Shaping a helical minibinder against a TIGR01244 family protein

The target was a TIGR01244 family protein from Alphaproteobacteria. Its binding site was built almost entirely from loops: an acidic stretch rich in proline and glycine, a neighbouring loop with small nonpolar and charged side chains, and a pair of arginines alongside. All structures and effects on binding described here were computed, not measured.

Target sequence: MRRDWKELDQQVTVAGQIRPEDVGQLAAAGFRVVMCNRPDGEEPGQPDWNEIAEACKHNGIAARYLPQADRSPTDYAVSGFVGAMRETEGKVFAYCRSGARSEALWNAAKARMAAGG

Starting binder, 65 residues: MNLSEGERRREIRRVRRYIERLARNLAFYREHFRQHGESEEGLETYRRIARYYAYYRRRLRELLQ

Predicted complex (target, then binder):
């Protein structure tokens, strides 16, 4: 059930849509945050965020919901991503439909952290 | 497609759930556009979701008749 998971650096992986069943594998791989950048209801059959978040809770993973409408990151979502990076030393997994919005968001968060420090 | 009465009731519940989820997504996009303006990428997604919404609204009407 691999969906082109893309390691962007040692801490951050982006991907397309996951399912609740994938979360145990993420926990085993060292992910401590799962972040959804995809608004609920984009496609019929898309897992609801609450289903993913419940799986995260069961696996001791922090769940974050920072939906993006497109690849132009909002300030709120960038701040949320930066916050997630600072709150854990473990790996961060961010997903949307294909990973593209999540990657754009990470690039913006990375730039903000570099500028601030 | 020929549905039994039980299958029809199950399909109605499924379609209502999809309609609710699509409606929430459309509201997300409308609020996003209000706050940040429209983008071509965002509008393309919005239009696609609106088409799903219209389809399932029509499907529901057919199932209830």
């Amino acid at each position: 059930m691999r969906r082109d998971w893309k390691e962007l650096d040692q801490q951050v992986t982006v991907a397309g849509q996951i399912r609740p069943e994938d979360v145990g594998q993420l926990a085993a791989a060292g992910f401590r945050v799962v972040m959804c950048n995809r608004p609920d209801g984009e496609e019929p059959g898309q897992p609801d965020w609450n289903e993913i978040a419940e799986a995260c809770k069961h696996n001791g993973i922090a769940a974050r919901y920072l939906p993006q409408a497109d690849r132009s990151p909002t300030d709120y979502a960038v701040s949320g991503f930066v916050g997630a990076m600072r709150e854990t030393e473990g790996k961060v997994f961010a997903y949307c439909r294909s990973g593209a919005r999540s990657e754009a968001l990470w690039n913006a968060a990375k730039a903000r952290m570099a500028a601030g420090g | 497609m020929n549905l039994s009465e039980g299958e029809r009731r199950r399909e109605i519940r499924r379609v209502r759930r999809y309609i609710e989820r699509l409606a929430r997504n459309l509201a997300f996009y409308r609020e996003h556009f209000r706050q940040h303006g429209e983008s071509e990428e965002g509008l393309e997604t919005y239009r696609r979701i609106a088409r799903y919404y219209a389809y399932y609204r029509r499907r529901l009407r057919e199932l209830l008749q």

The binder laid two helices across the site. From the first, Y18 rested on target P44, N25 met target D40 to E42, and F28, Y29 and H32 gathered around target A69. From the second, E41 paired with target R71, while I49, Y52 and Y56 covered target E42 to P44. Each trial altered the incumbent, the best design so far, and was judged against it.

Trial 1. L22V with E41M decreased predicted affinity, and the starting design stayed. Binder position 22 only grazed target G41 as either residue. Binder E41 had formed a salt bridge with target R71 and a hydrogen bond to its backbone, whereas methionine lay against target D70, R71 and R101 without either bond. Losing that polar anchor was the likelier cause, although the changes were not separated.

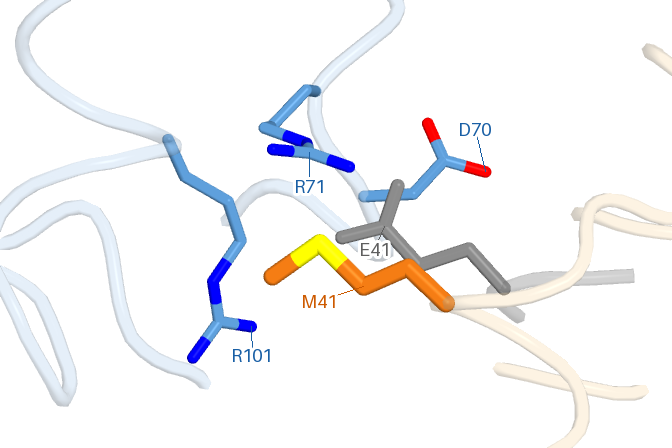
E41M beside target D70, R71 and R101, with the old side chain gray, the new one orange and target residues blue, as in all close-ups. Dashes in these pictures mark polar contacts in a single prediction; the discussion ignores those that don't recur across predictions.

Trial 2. H36N and Y56M were expected to reduce affinity sharply and were dropped. In the incumbent, binder H36 on the first helix leaned on target T74, and binder Y56 on the second covered target P44. The variant could not be placed reliably, so its contacts were unknown. Aromatic rings sit well against proline, and removing a ring at each end of the interface may have cost too much packing.

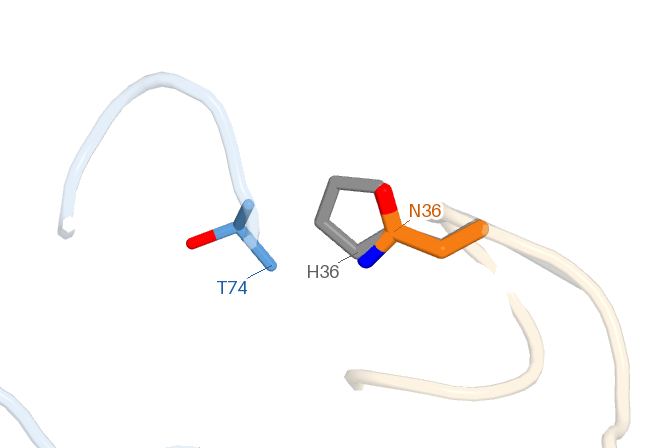
H36N shown with target T74.

Trial 3. With Y29S and Y52T, predicted affinity decreased, and neither was kept. Binder Y29 had hydrogen-bonded to target E42 and the backbone of target A69, which serine scarcely reached. Threonine at binder 52 traded packing on target E43 and P44 for packing and a backbone hydrogen bond at target G41. The binder shifted, gaining contacts with target D40 while its F28 lost target P39 and P67. Short hydroxyl side chains apparently could not replace the reach and surface of the tyrosines.

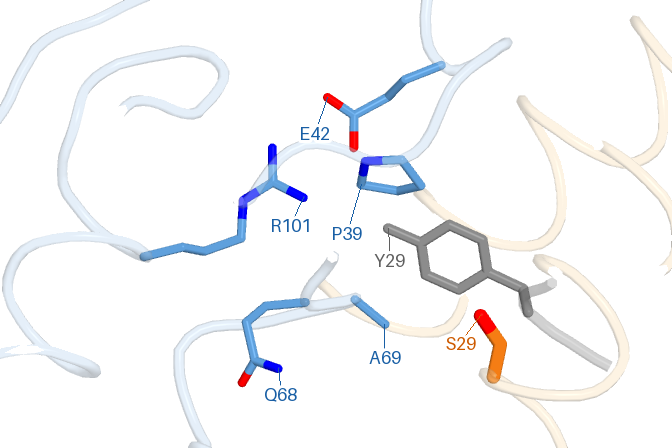
Y29S among target P39, E42, Q68, A69 and R101.

Trial 4. R21A plus E41L brought a large decrease in predicted affinity and was discarded. Binder R21 had only brushed the target's acidic loop, while binder E41 held target R71 through bonds that leucine cannot make. No dependable pose emerged. With trial 1, this suggested that position 41 needed its carboxylate, though the alanine may have contributed.

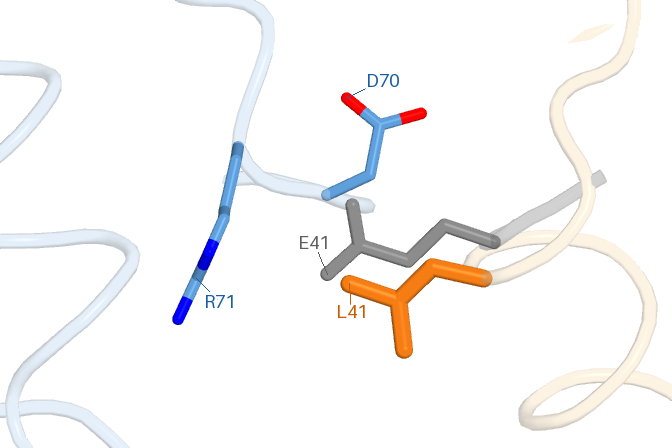
E41L next to target D70 and R71.

Trial 5. F28Q and R48A were expected to reduce affinity greatly, leaving the incumbent in place. Binder F28 had covered a patch formed by target P39, P67, Q68 and A69, and binder R48 had donated a hydrogen bond to the backbone of target E42. The variant's placement was too uncertain to interpret. Polar glutamine plausibly suited the largely nonpolar patch poorly, but the loss could not be assigned to one change.

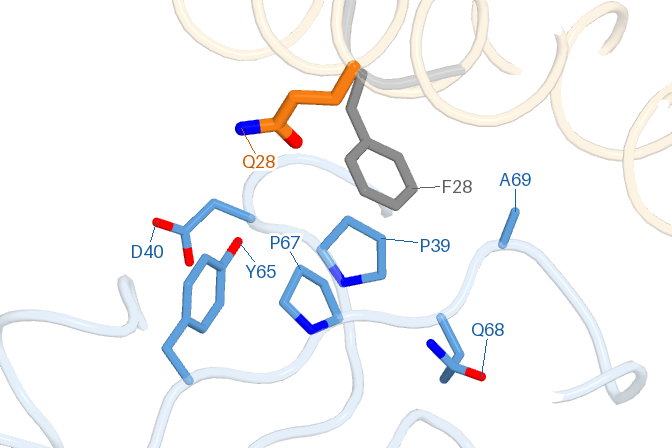
F28Q, with the variant laid onto the earlier design's pose, near target P39, D40, Y65, P67, Q68 and A69.

Trial 6. R21Q with G42A increased predicted affinity, and the pair entered the incumbent. Where binder R21 had made only glancing contacts, glutamine hydrogen-bonded to target D48. Alanine at binder 42, early in the second helix, settled against target D70, which glycine had hardly touched, and binder Y18 gained target G45. A well-placed neutral donor may have served better than a loosely held charge, and alanine may also have steadied the helix.

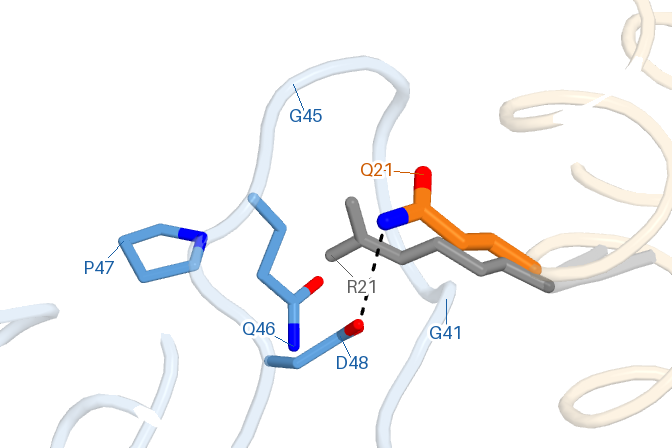
R21Q with target G41, G45, Q46, P47 and D48.

Trial 7. N25G and Y55K were expected to enhance affinity greatly, and both were carried forward. Binder N25 had hydrogen-bonded to the backbone of target D40 and pressed on target G41 and E42; glycine kept only a light touch on that loop. Its neighbours gained, however: binder Q21 bonded to the backbone of target G45 and Q46, and binder L22 reached target E43, although binder R48 lost its backbone bond. Binder position 55 had no lasting target contact before or after. Removing the side chain at 25 probably let the helix fit the loop more closely, but an indirect contribution from the lysine remained possible.

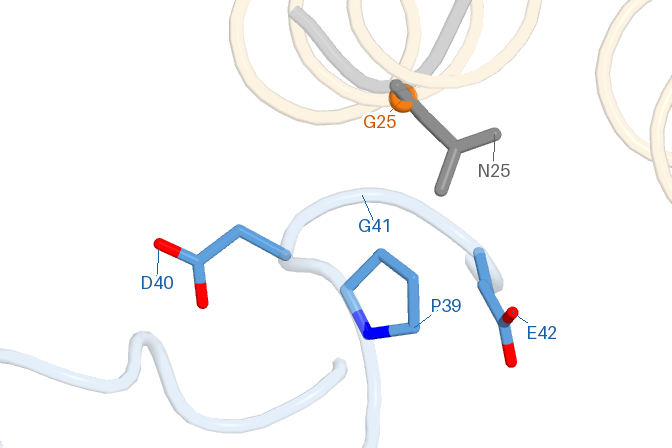
N25G opposite target P39, D40, G41 and E42.

Trial 8. Q21H and F28W left predicted affinity about the same and were not adopted. Histidine kept the bond to target D48 and moved the backbone bonds from target G45 and Q46 to target G41 and E43. Tryptophan covered the same patch as phenylalanine, while binder Y29 lost its bond to the backbone of target A69. Both positions seemed to accept a different side chain of similar character.

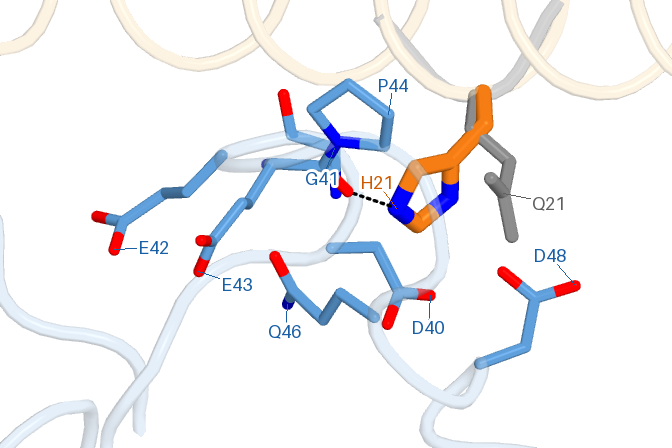
Q21H beside target D40 to P44, Q46 and D48.

Trial 9. After R24Y and F28Y, predicted affinity was essentially unchanged, so the incumbent stood. Binder R24, on the first helix, had formed salt bridges with target D40 and D48; tyrosine simply lay against the former. Binder Y28 retained target P39, P67 and A69 but lost Q68. New packing of binder L22 on target P44 and binder R48 on target R97 may have compensated, or the salt bridges may have been worth little.

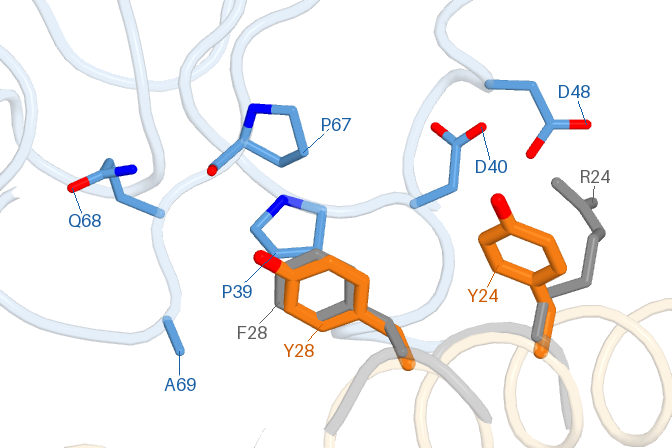
F28Y and R24Y with target P39, D40, D48, P67, Q68 and A69.

Trial 10. R24I with I49V made no appreciable difference to predicted affinity and was set aside. Isoleucine at binder 24 again replaced the salt bridges with packing on target D40, strengthening the inference that this charge was dispensable. On the binder's second helix, valine at 49 still reached target E42 despite being a carbon smaller.

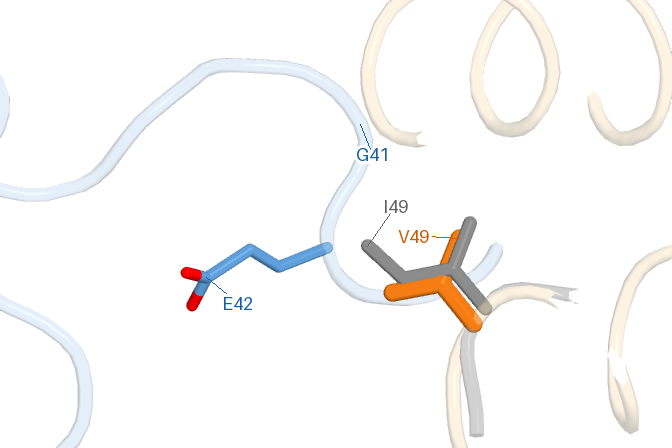
I49V near target G41 and E42.

Trial 11. L22Y and F28Y were expected to reduce affinity and were not retained. Both tyrosines added contacts: binder Y22 spread over target G41, E43 and P44, and binder Y28 hydrogen-bonded to the backbone of target P67 and A69. Meanwhile binder Y18 lost target P44 and G45, and binder Q21 lost its bond to the latter. Since F28Y had been tolerated in trial 9, suspicion fell on tyrosine at 22 disturbing its neighbours, though no variant isolated it.

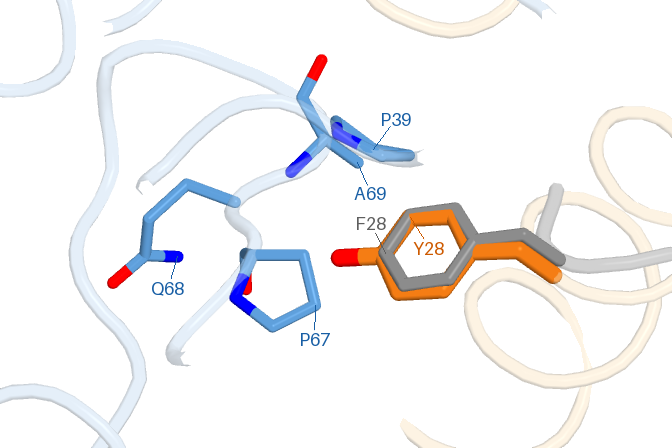
F28Y against target P39, P67, Q68 and A69.

Trial 12. With R17L and L22V, predicted affinity held level, and the incumbent remained. Binder position 17, on the first helix, had no persistent target contact as either residue. Valine at binder 22 rested on target P44 in place of target E43. Its tolerance here pointed further toward E41M as the cause of the decrease in trial 1.

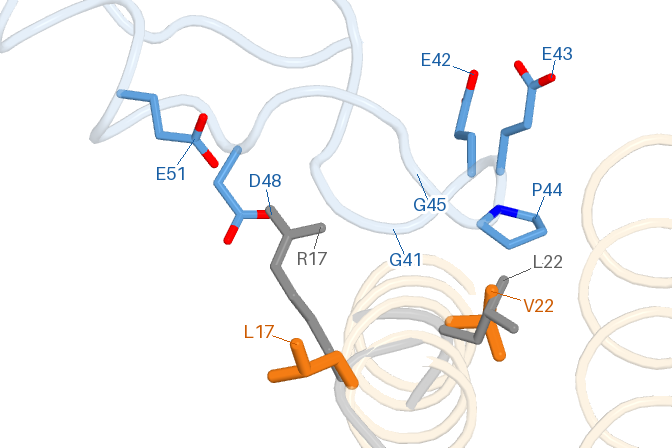
L22V and R17L with target G41 to G45, D48 and E51.

Trial 13. R17K and Y52W were expected to leave affinity much as it was, and neither was taken up. Lysine at binder 17 stayed out of the interface. Tryptophan at binder 52 covered target E43 and P44 as tyrosine had, and binder L22 also picked up that proline. Set beside the threonine of trial 3, this suggested that an aromatic face mattered more at 52 than a hydroxyl.

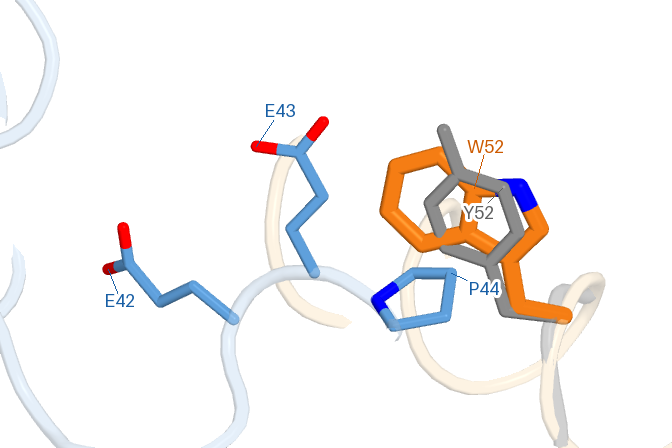
Y52W alongside target E42, E43 and P44.

Trial 14. Y18I plus R48K hardly moved predicted affinity and was passed over. Isoleucine at binder 18 kept target P44 but lost target G45, and lysine at binder 48 still put a positive charge near target R97. Binder Q21 lost its bonds to the backbone of target G45 and Q46, which implied that these alone did not explain the gain in trial 7.

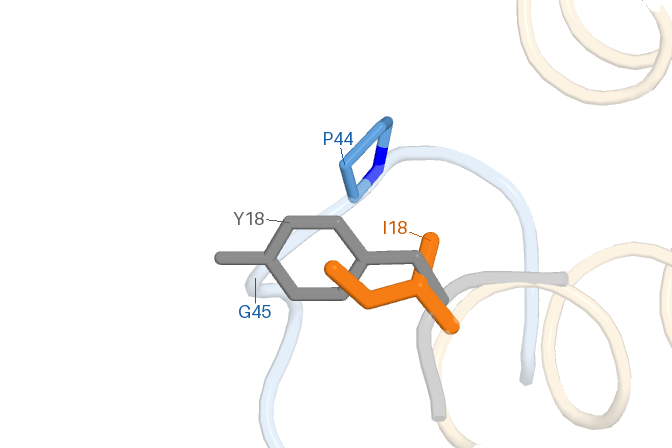
Y18I with target P44 and G45.

Trial 15. For L22F with R24K, predicted affinity roughly matched that of the incumbent, which stayed. Lysine preserved the salt bridges to target D40 and D48. Phenylalanine covered target G41, E43 and P44, and binder Q21 again lost its backbone bonds. Unlike in trial 11, binder Y18 kept its contacts, so a ring at 22 seemed acceptable in itself; the earlier trouble may have come from tyrosine's hydroxyl or its pairing with F28Y.

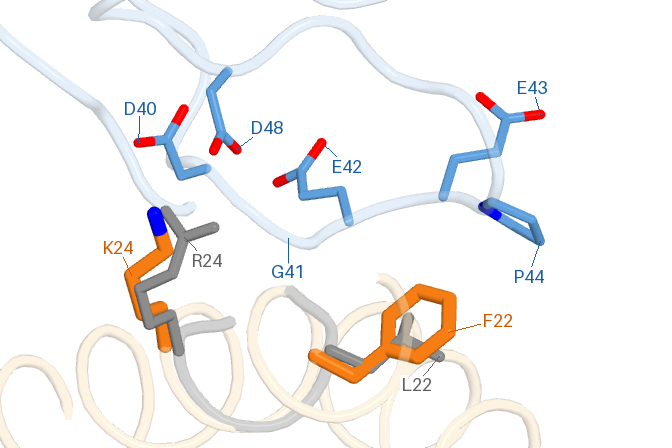
L22F and R24K beside target D40 to P44 and D48.

Trial 16. A23S and E44R had no clear effect on predicted affinity and were not kept. Neither binder position, 23 on the first helix or 44 on the second, engaged the target consistently before or after, which probably explained why even a charge reversal mattered so little.

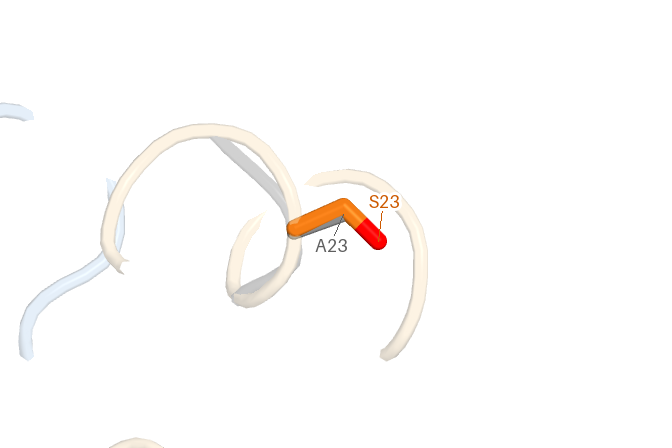
A23S, with no target residue close enough to be drawn.

Trial 17. R17K with G25S decreased predicted affinity, so the incumbent was retained. Lysine at binder 17 only skimmed target E51 and had been tolerated in trial 13. Serine at binder 25 restored a hydrogen bond to the backbone of target D40 and packing on target G41, much as asparagine had provided. Yet binder Q21 lost its backbone bonds, and binder R24 its salt bridge to target D40. Such losses had been harmless elsewhere, so they more likely signalled a poorer fit, with even a small side chain at 25 holding the helix off the loop.

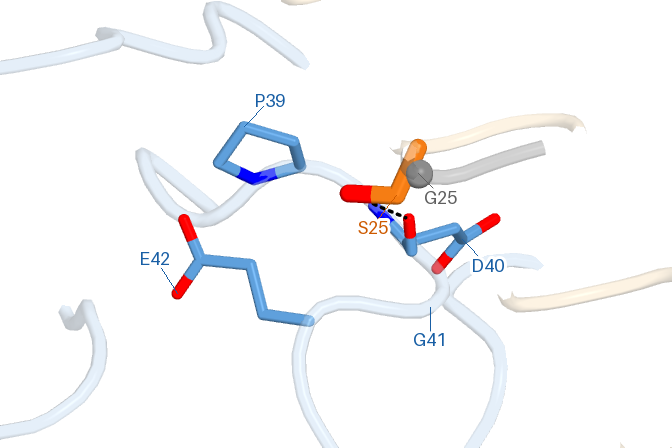
G25S opposite target P39, D40, G41 and E42.

Trial 18. L22H and R48K left predicted affinity about where it was and were not adopted. Histidine bonded to the backbone of target G41 and lay on target E43 and P44. Lysine formed a salt bridge with target E43 but remained near target R97. Binder Q21 gained packing on target D48 while losing its backbone bonds. The new polar contacts may only have repaid the cost of shedding water.

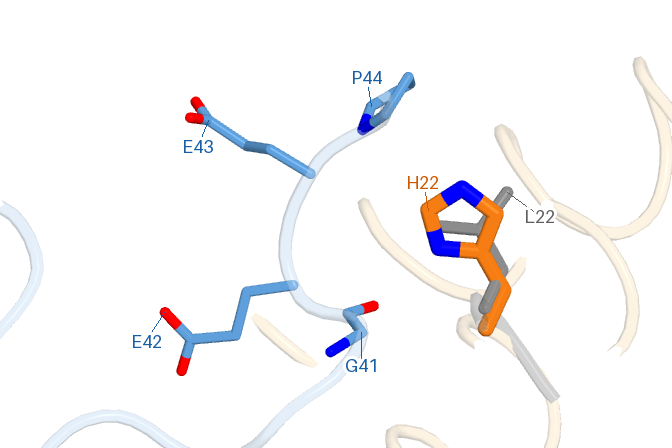
L22H with target G41, E42, E43 and P44.

The best design overall came from trial 7 and carried R21Q, N25G, G42A and Y55K. Its predicted affinity was far above that of the start, and its interface was modelled with confidence.

Final binder: MNLSEGERRREIRRVRRYIEQLARGLAFYREHFRQHGESEEALETYRRIARYYAKYRRRLRELLQ

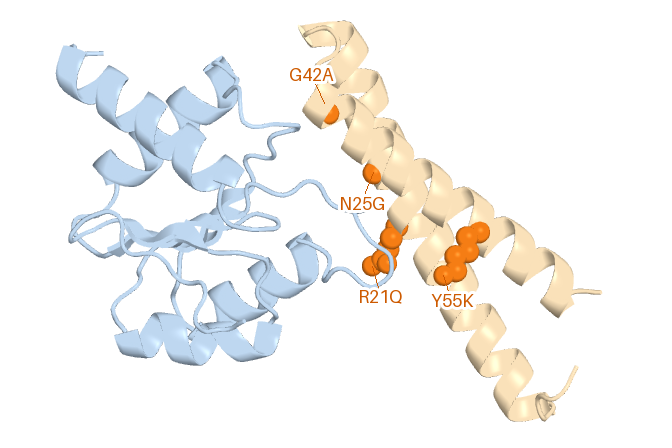
The whole final complex, with the target pale blue, the binder pale orange and side chains that differ from the start as orange spheres.

Against this target, the predictions favored a close fit to the acidic loop, flanked by aromatic packing and polar anchors. On the binder's first helix, that meant glycine at 25, glutamine or histidine at 21 to bond with target D48, and an aromatic ring at 28 over target P39, P67 and A69. Binder Y29 tied the site together in the final model, hydrogen-bonding to target E42, R101 and the backbone of A69. On the second helix, the predictions favored glutamate at 41 for target R71, alanine at 42 by target A69 and D70, and aromatic rings at 52 and 56 over target P44. Binder H36 also seemed worth keeping, while the contacts of binder H32, S39 and T45 went untested. Because changes came in pairs, each of these assignments remained an inference.

Binder positions 18, 24 and 49 accepted the alternatives tried, as did 22 with the possible exception of tyrosine, and 48 accepted lysine. The predictions argued against a side chain at binder 25, a nonpolar residue at 41, and smaller polar replacements for the rings at 28, 29 and 52. Extra contacts at one position were no guarantee of higher predicted affinity, particularly when neighbouring residues lost theirs.